A minibinder against a MazF family transcriptional regulator

A lone tryptophan, the only one in the target sequence, sits on a strand at the binding site, near a serine-rich loop and a leucine-rich helix. The target is a MazF family transcriptional regulator from Candidatus Desulfobacillus denitrificans, or possibly one domain of it, and the binder is a helical protein of 77 residues. All the structures here are predictions, and the effects on binding are computed from them rather than measured.

Target sequence: MTNSDDARIRSWDVVILPFPFTERNAAKVRPAVVVSSEALHGRAGKFFLAMITSAGHAPVEGDVGISDIETAGLPVDSRVRPSKLATVERSAFRKRIGTLPKADRLHVLSSLHRFLAS

Starting binder: SIEALEDFLENAFVIDIKLQAVEILLQDKGDEEKSKELEKVKEKVYKGEVSEEELRKYLLDFFKSDPDLLKQFEKFM

A model of the two together, with the target as the first chain:
């Protein structure tokens, strides 16, 4: 998937960014999904991201399996990890690679709510 | 302060999560009227024109008029 039209990042976009974000030689990149609404980004100037990990890693409480990795732009079976949040500015993103399937979104929001609202 | 900013962002994000969940549920139901109503409320919330207490009262009324929506929301939230 090309990154030719990424001037606007939307909720549920799957993006890649350097990790750790401050790494000087950011040769490693990590996928994440935008979990904040466009309205919150407009008010706060930040994006909230949940990190994505491959399914080969041990699961952590609250992980959500990605039901369609092709739509998400990912090469292997993967999970959203809502317990690993980051807040970043737009400049942190290297590119947008896909979109989280609609079927997974409410499960991600539910997991986030359990971590943040309890 | 940095701490005060972090608290503001976290509280705003919790509200955002709830509003997005209601929005998804309304889209799944195809309830265009309530979806339009929700969009107007969201605009006011993000402009700072609606307090957290006012939002809670709105959502309670919103759910009273559609108990199935409340059931679905409670299932996920």
């Amino acid at each position: 998937m090309t990154n030719s039209d990424d001037a606007r990042i939307r909720s549920w976009d799957v993006v890649i960014l350097p990790f750790p974000f401050t790494e000087r030689n950011a040769a490693k990149v990590r996928p994440a999904v935008v979990v904040s609404s466009e309205a919150l980004h407009g008010r706060a100037g930040k994006f909230f991201l949940a990190m994505i990990t491959s399914a080969g890693h041990a699961p952590v409480e609250g992980d959500v399996g990605i039901s369609d990795i092709e739509t998400a732009g990912l090469p292997v079976d993967s999970r959203v990890r809502p317990s690993k949040l980051a807040t970043v500015e737009r400049s942190a993103f290297r590119k947008r690679i896909g979109t989280l399937p609609k079927a997974d979104r409410l499960h991600v929001l539910s997991s986030l709510h359990r971590f943040l609202a309890s | 302060s940095i701490e005060a900013l972090e608290d503001f962002l976290e509280n705003a994000f919790v509200i955002d999560i709830k509003l997005q969940a209601v929005e998804i549920l309304l889209q799944d139901k195809g309830d265009e009227e309530k979806s339009k109503e929700l969009e107007k409320v969201k605009e006011k919330v993000y402009k700072g024109e609606v307090s957290e207490e006012e939002l809670r009262k709105y959502l309670l009324d919103f759910f009273k008029s559609d108990p199935d929506l409340l059931k679905q929301f409670e299932k996920f939230m």

The binder's first helix lies across the site. Its F13 sits among target residues V35, S36, L40, F48, L85, L112 and L116, while its D16 and Q20 hydrogen-bond to the target loop spanning V35 to S37. Binder residues I17, K18 and L25, with F76 and M77 at the C terminus, meet the target helix that runs through L106 to L116. Each variant carries one substitution and is compared with the parent sequence, the best design up to that point.

Swapping in Q20M is predicted to leave a weaker binder. The binder's glutamine hydrogen-bonds to the backbone of target V35 and rests against S37 and L109. Methionine keeps that packing and adds S36, but it cannot donate a hydrogen bond, and the extra contact apparently does not make up for this.

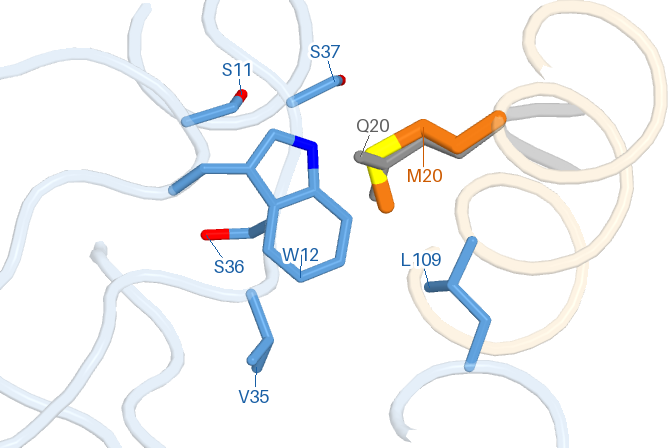
Q20M beside target W12, V35, S37 and L109, with the old side chain in gray, the new one in orange and target residues in blue. These views use one predicted model apiece and draw its polar contacts as dashes; the text counts only contacts that most of the models share.

With I24T, the computed affinity falls sharply. Isoleucine only grazes target R105, L106 and L109, and threonine actually settles against L106, so the local contacts explain little. Binder M77 does lose its packing on target L109 and its backbone hydrogen bond to H113. Perhaps the larger, nonpolar isoleucine helps hold this end of the binder in shape.

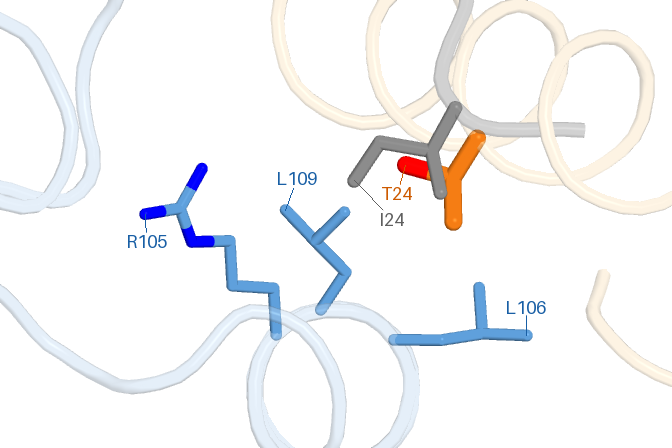
I24T with target R105, L106 and L109.

In this binder, F13P greatly reduces predicted binding. Of the whole hydrophobic pocket that the phenyl ring occupies, proline reaches only target F48, and binder K18 also loses contact with target H113. Emptying the pocket is the likely cost, compounded by putting a residue with no backbone NH inside a helix.

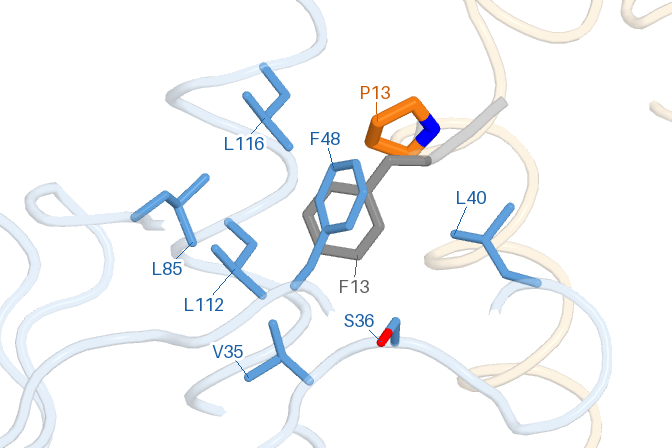
F13P among target V35, L40, F48, L85, L112 and L116.

The binder bearing V14I is expected to stick better than the parent sequence. Both side chains lie against target L116, and binder E10, a helical turn away, now touches that leucine too. The extra carbon plausibly gives a snugger nonpolar cover. V14I is carried forward into the parent sequence.

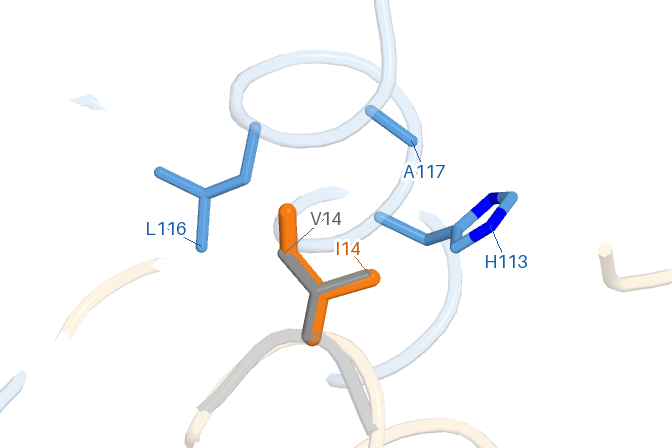
V14I with target H113, L116 and A117.

Swapping in Y46L should, by the prediction, leave about as good a binder. In the parent sequence this tyrosine, on the binder's second helix, hydrogen-bonds to target S37 and packs against A39 and L40. Leucine keeps only the A39 contact and a backbone hydrogen bond to R43, which suggests that the ring and hydroxyl add little. The tyrosine stays.

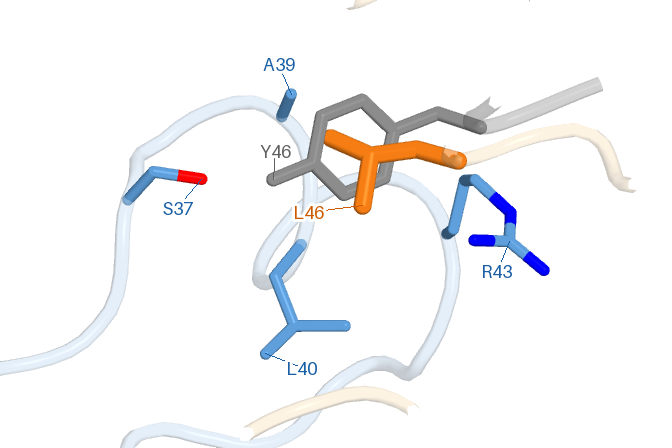
Y46L with target S37, A39, L40 and R43.

With F13K, the modelled affinity drops. Lysine's long chain still reaches target F48 and L116, but it gives up V35, S36, L40 and L85, and binder E10 and K18 lose their contacts as well. A thin, charged side chain seems a poor replacement for a broad ring in so greasy a pocket.

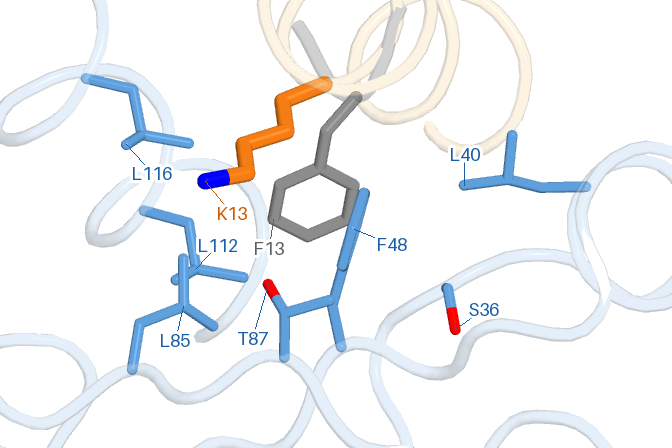
F13K among target L40, F48, L85, L112 and L116.

L25A reduces this binder's predicted binding. Leucine meets target L106, whereas alanine is too short to keep any steady contact. The binder's C terminus also shifts, with F76 and M77 losing their backbone hydrogen bonds to target S110 and H113. The leucine may therefore both cover L106 and support its own neighbours.

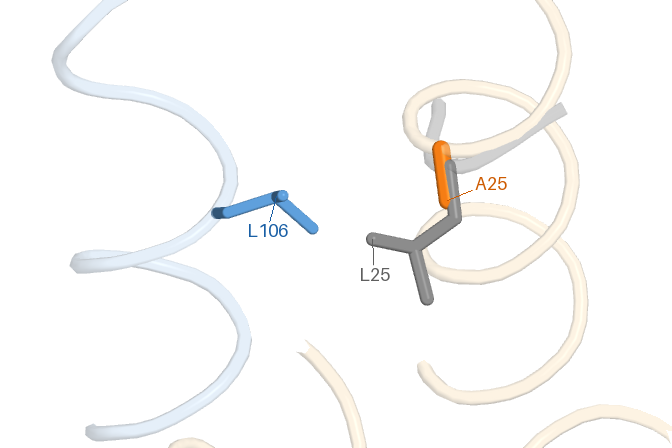
L25A opposite target L106.

The binder bearing F76K is predicted to stick far worse than the parent sequence. Lysine retains the contact with target L106 and the backbone hydrogen bond to S110, losing only the packing against S110. That is little change for so large an effect. Possibly the ring also fastens the binder's last helix to its core, which a charged side chain would do badly.

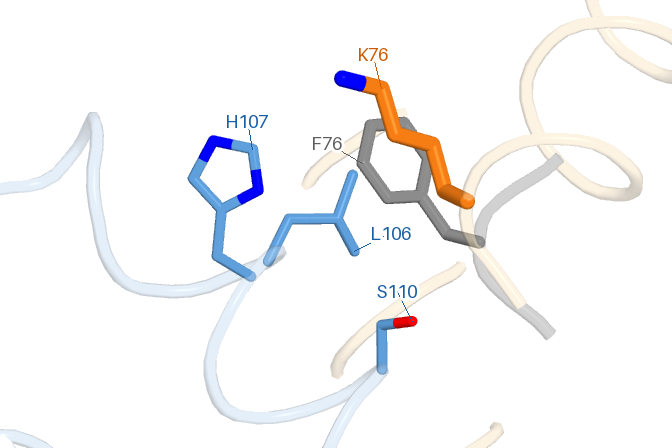
F76K with target L106, H107 and S110.

Swapping in E10D leaves a binder of about the same computed strength. The shorter aspartate no longer reaches target L116. Meanwhile the C terminus rearranges, so that the backbones of binder K75 and F76 hydrogen-bond to target H113 in place of M77. Either these changes offset each other or neither matters much, and E10 is retained.

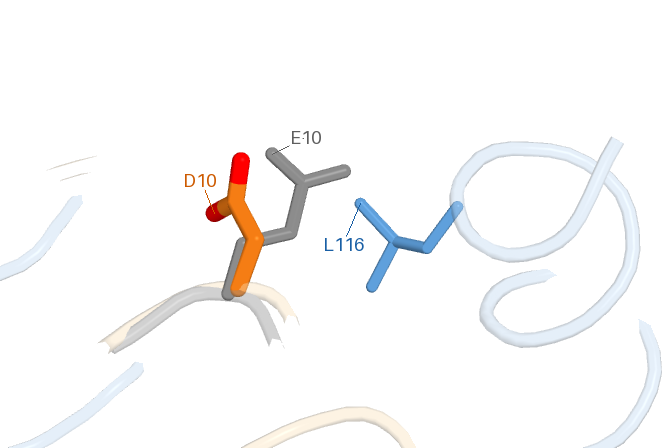
E10D opposite target L116.

With D16Y, the expected affinity falls steeply, and the complex no longer has a reliable predicted arrangement. Aspartate hydrogen-bonds to both the backbone and the side chain of target S37 while lying against L40. A compact carboxylate is well shaped for that double grip, and tyrosine probably neither reproduces it nor fits the space.

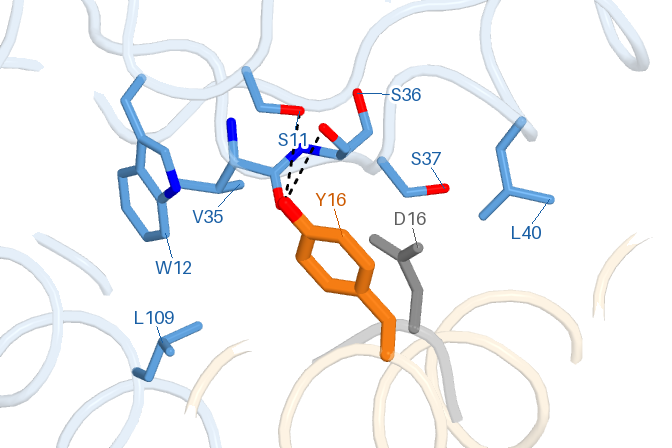
D16Y with target V35, S36, S37 and L40.

In this binder, I17Y lowers predicted binding. Isoleucine nestles against target L109 and L112. Tyrosine leaves both for H113 and L116, gaining a hydrogen bond to the histidine, while binder E10 and I14 lose L116 and K18 loses H113. Despite new contacts elsewhere, including a hydrogen bond from binder Q20 to target W12, the ring seems to displace more useful packing than it supplies.

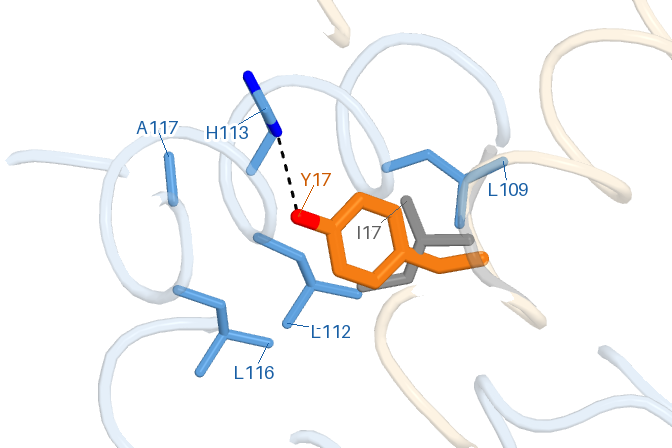
I17Y with target L109, L112, H113 and L116.

The binder bearing Q20R is modelled as sticking about as well as the parent sequence. Arginine gives up the hydrogen bond to target V35 but forms one to S11, and it lies against W12 and L109. Unlike methionine, it has a polar tip that can find another partner, which may be why it breaks even. Q20 is kept.

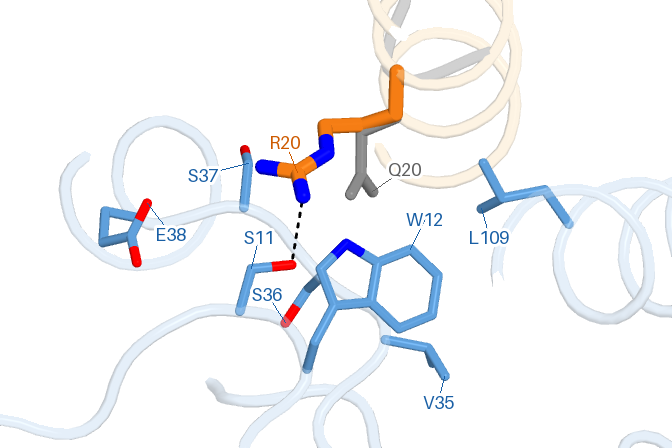
Q20R with target S11, W12, V35 and L109.

Swapping in Q20L gives a much weaker binder in the prediction, with no dependable placement on the target. There are thus no new contacts to read. Leucine, like methionine, cannot replace glutamine's hydrogen bond to target V35, and its branched shape may be harder still to accommodate beside the loop.

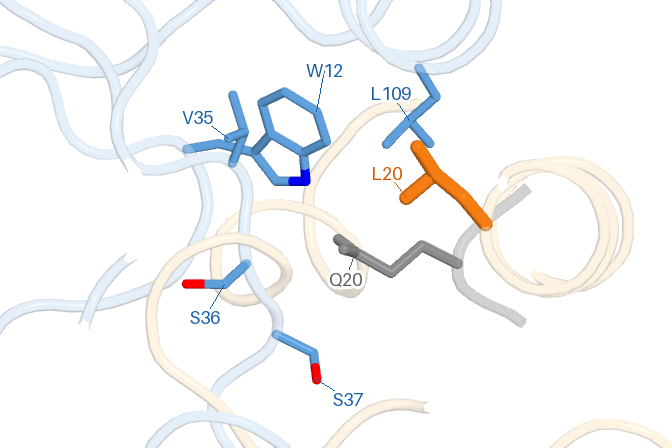
Q20L, laid onto the earlier design's pose, with target W12, V35, S36, S37 and L109.

With L25N, the computed affinity declines markedly. Asparagine makes no lasting contact with target L106, and binder F76 comes away from both L106 and S110, touching H113 instead. Together with the alanine variant, this suggests that the position needs nonpolar bulk, and that a polar amide is more disruptive than a simple gap.

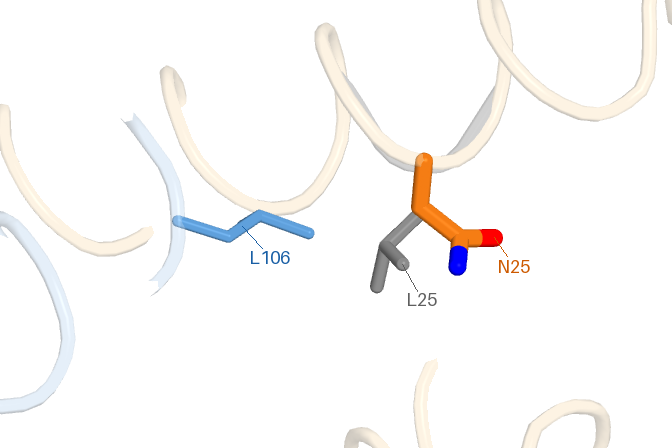
L25N opposite target L106.

In this binder, A21Q severely reduces predicted binding, and the model cannot settle on a bound position. The alanine only brushes target L106 and L109, but light contact need not mean spare room. Its methyl group probably lets the helix lie close to those leucines, where a longer, polar glutamine would get in the way.

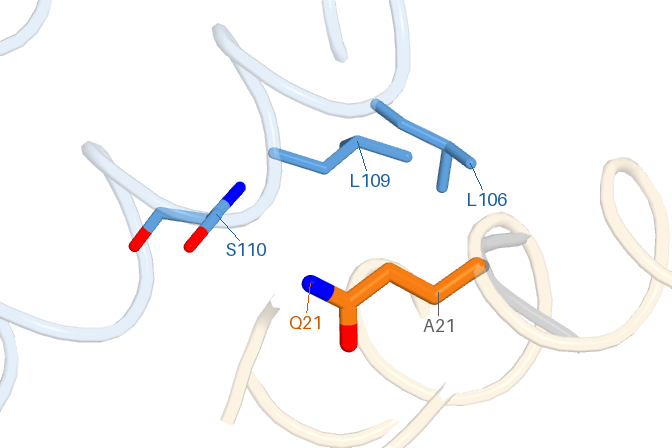
A21Q with target L106, L109 and S110.

The binder bearing E10K is predicted to stick better than the parent sequence. Lysine packs against target L116 as glutamate does, and binder L9 gains contact with target F48. The C terminus shifts too, but much the same shift accompanies E10D without benefit. The longer aliphatic stem or the reversed charge may help, although no salt bridge appears and the contacts do not settle the cause. E10K joins the parent sequence.

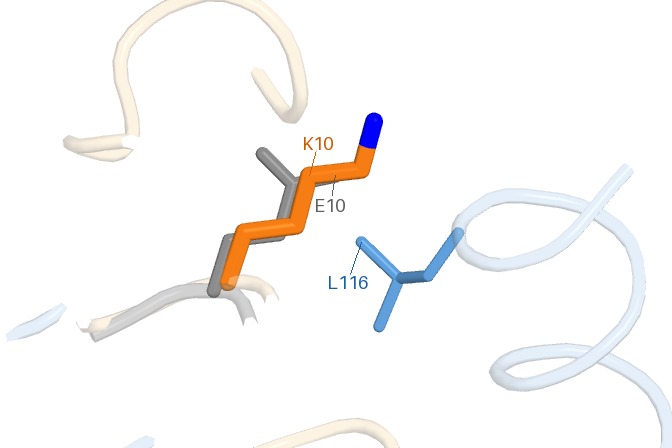
E10K opposite target L116.

Swapping in I17K is expected to leave a far weaker binder, and no trustworthy model of the complex emerges. Lysine would bring a charge to the spot where isoleucine packs against target L109 and L112. Taken with the tyrosine variant, this points to a preference for a compact aliphatic side chain.

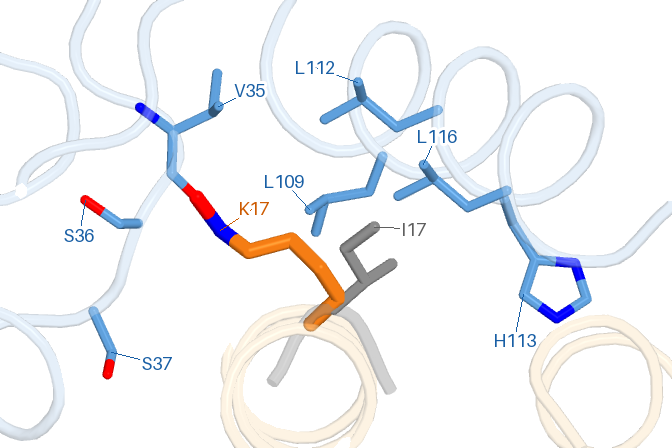
I17K with target L109, L112, H113 and L116.

The best design overall is the starting binder with E10K+V14I. It is predicted to bind better than the start, and its interface is modelled with confidence. Both substituted residues lie against target L116. In this model the binder's N-terminal residues also reach target F48, F115 and L116, and its Q20 hydrogen-bonds to the target's W12 as well as to V35.

Final binder: SIEALEDFLKNAFIIDIKLQAVEILLQDKGDEEKSKELEKVKEKVYKGEVSEEELRKYLLDFFKSDPDLLKQFEKFM

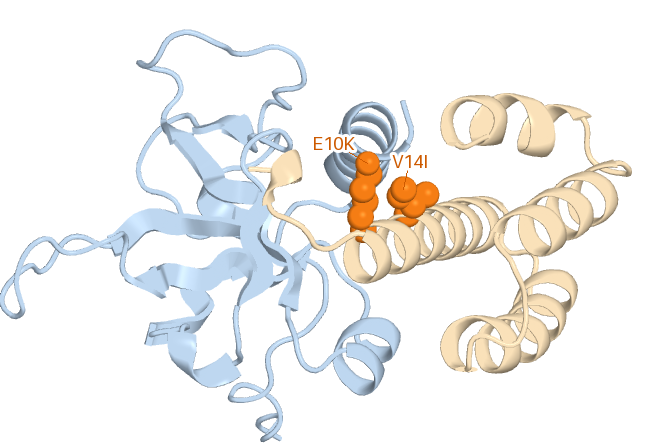
The whole final complex, with the target in pale blue, the binder in pale orange and the substituted side chains K10 and I14 as orange spheres.

For this target, the predictions favor a helix with a nonpolar face and a few well-placed polar groups. They favor phenylalanine at binder position 13 for the pocket around target L40, F48 and L85, isoleucine at 17 against L109 and L112, and isoleucine at 14 with lysine at 10 over L116. Near target L106, they favor a small residue at binder position 21 and large hydrophobic ones at 24, 25 and 76. The target's loop calls for aspartate at 16 to grip S37 and a long hydrogen-bond donor, glutamine or arginine, at 20, while binder position 46 accepts leucine as readily as tyrosine. What the predictions disfavor is charge at 13, 17 or 76, proline at 13, tyrosine at 16 or 17, a nonpolar side chain at 20, a long polar one at 21, and smaller or more polar residues at 24 and 25.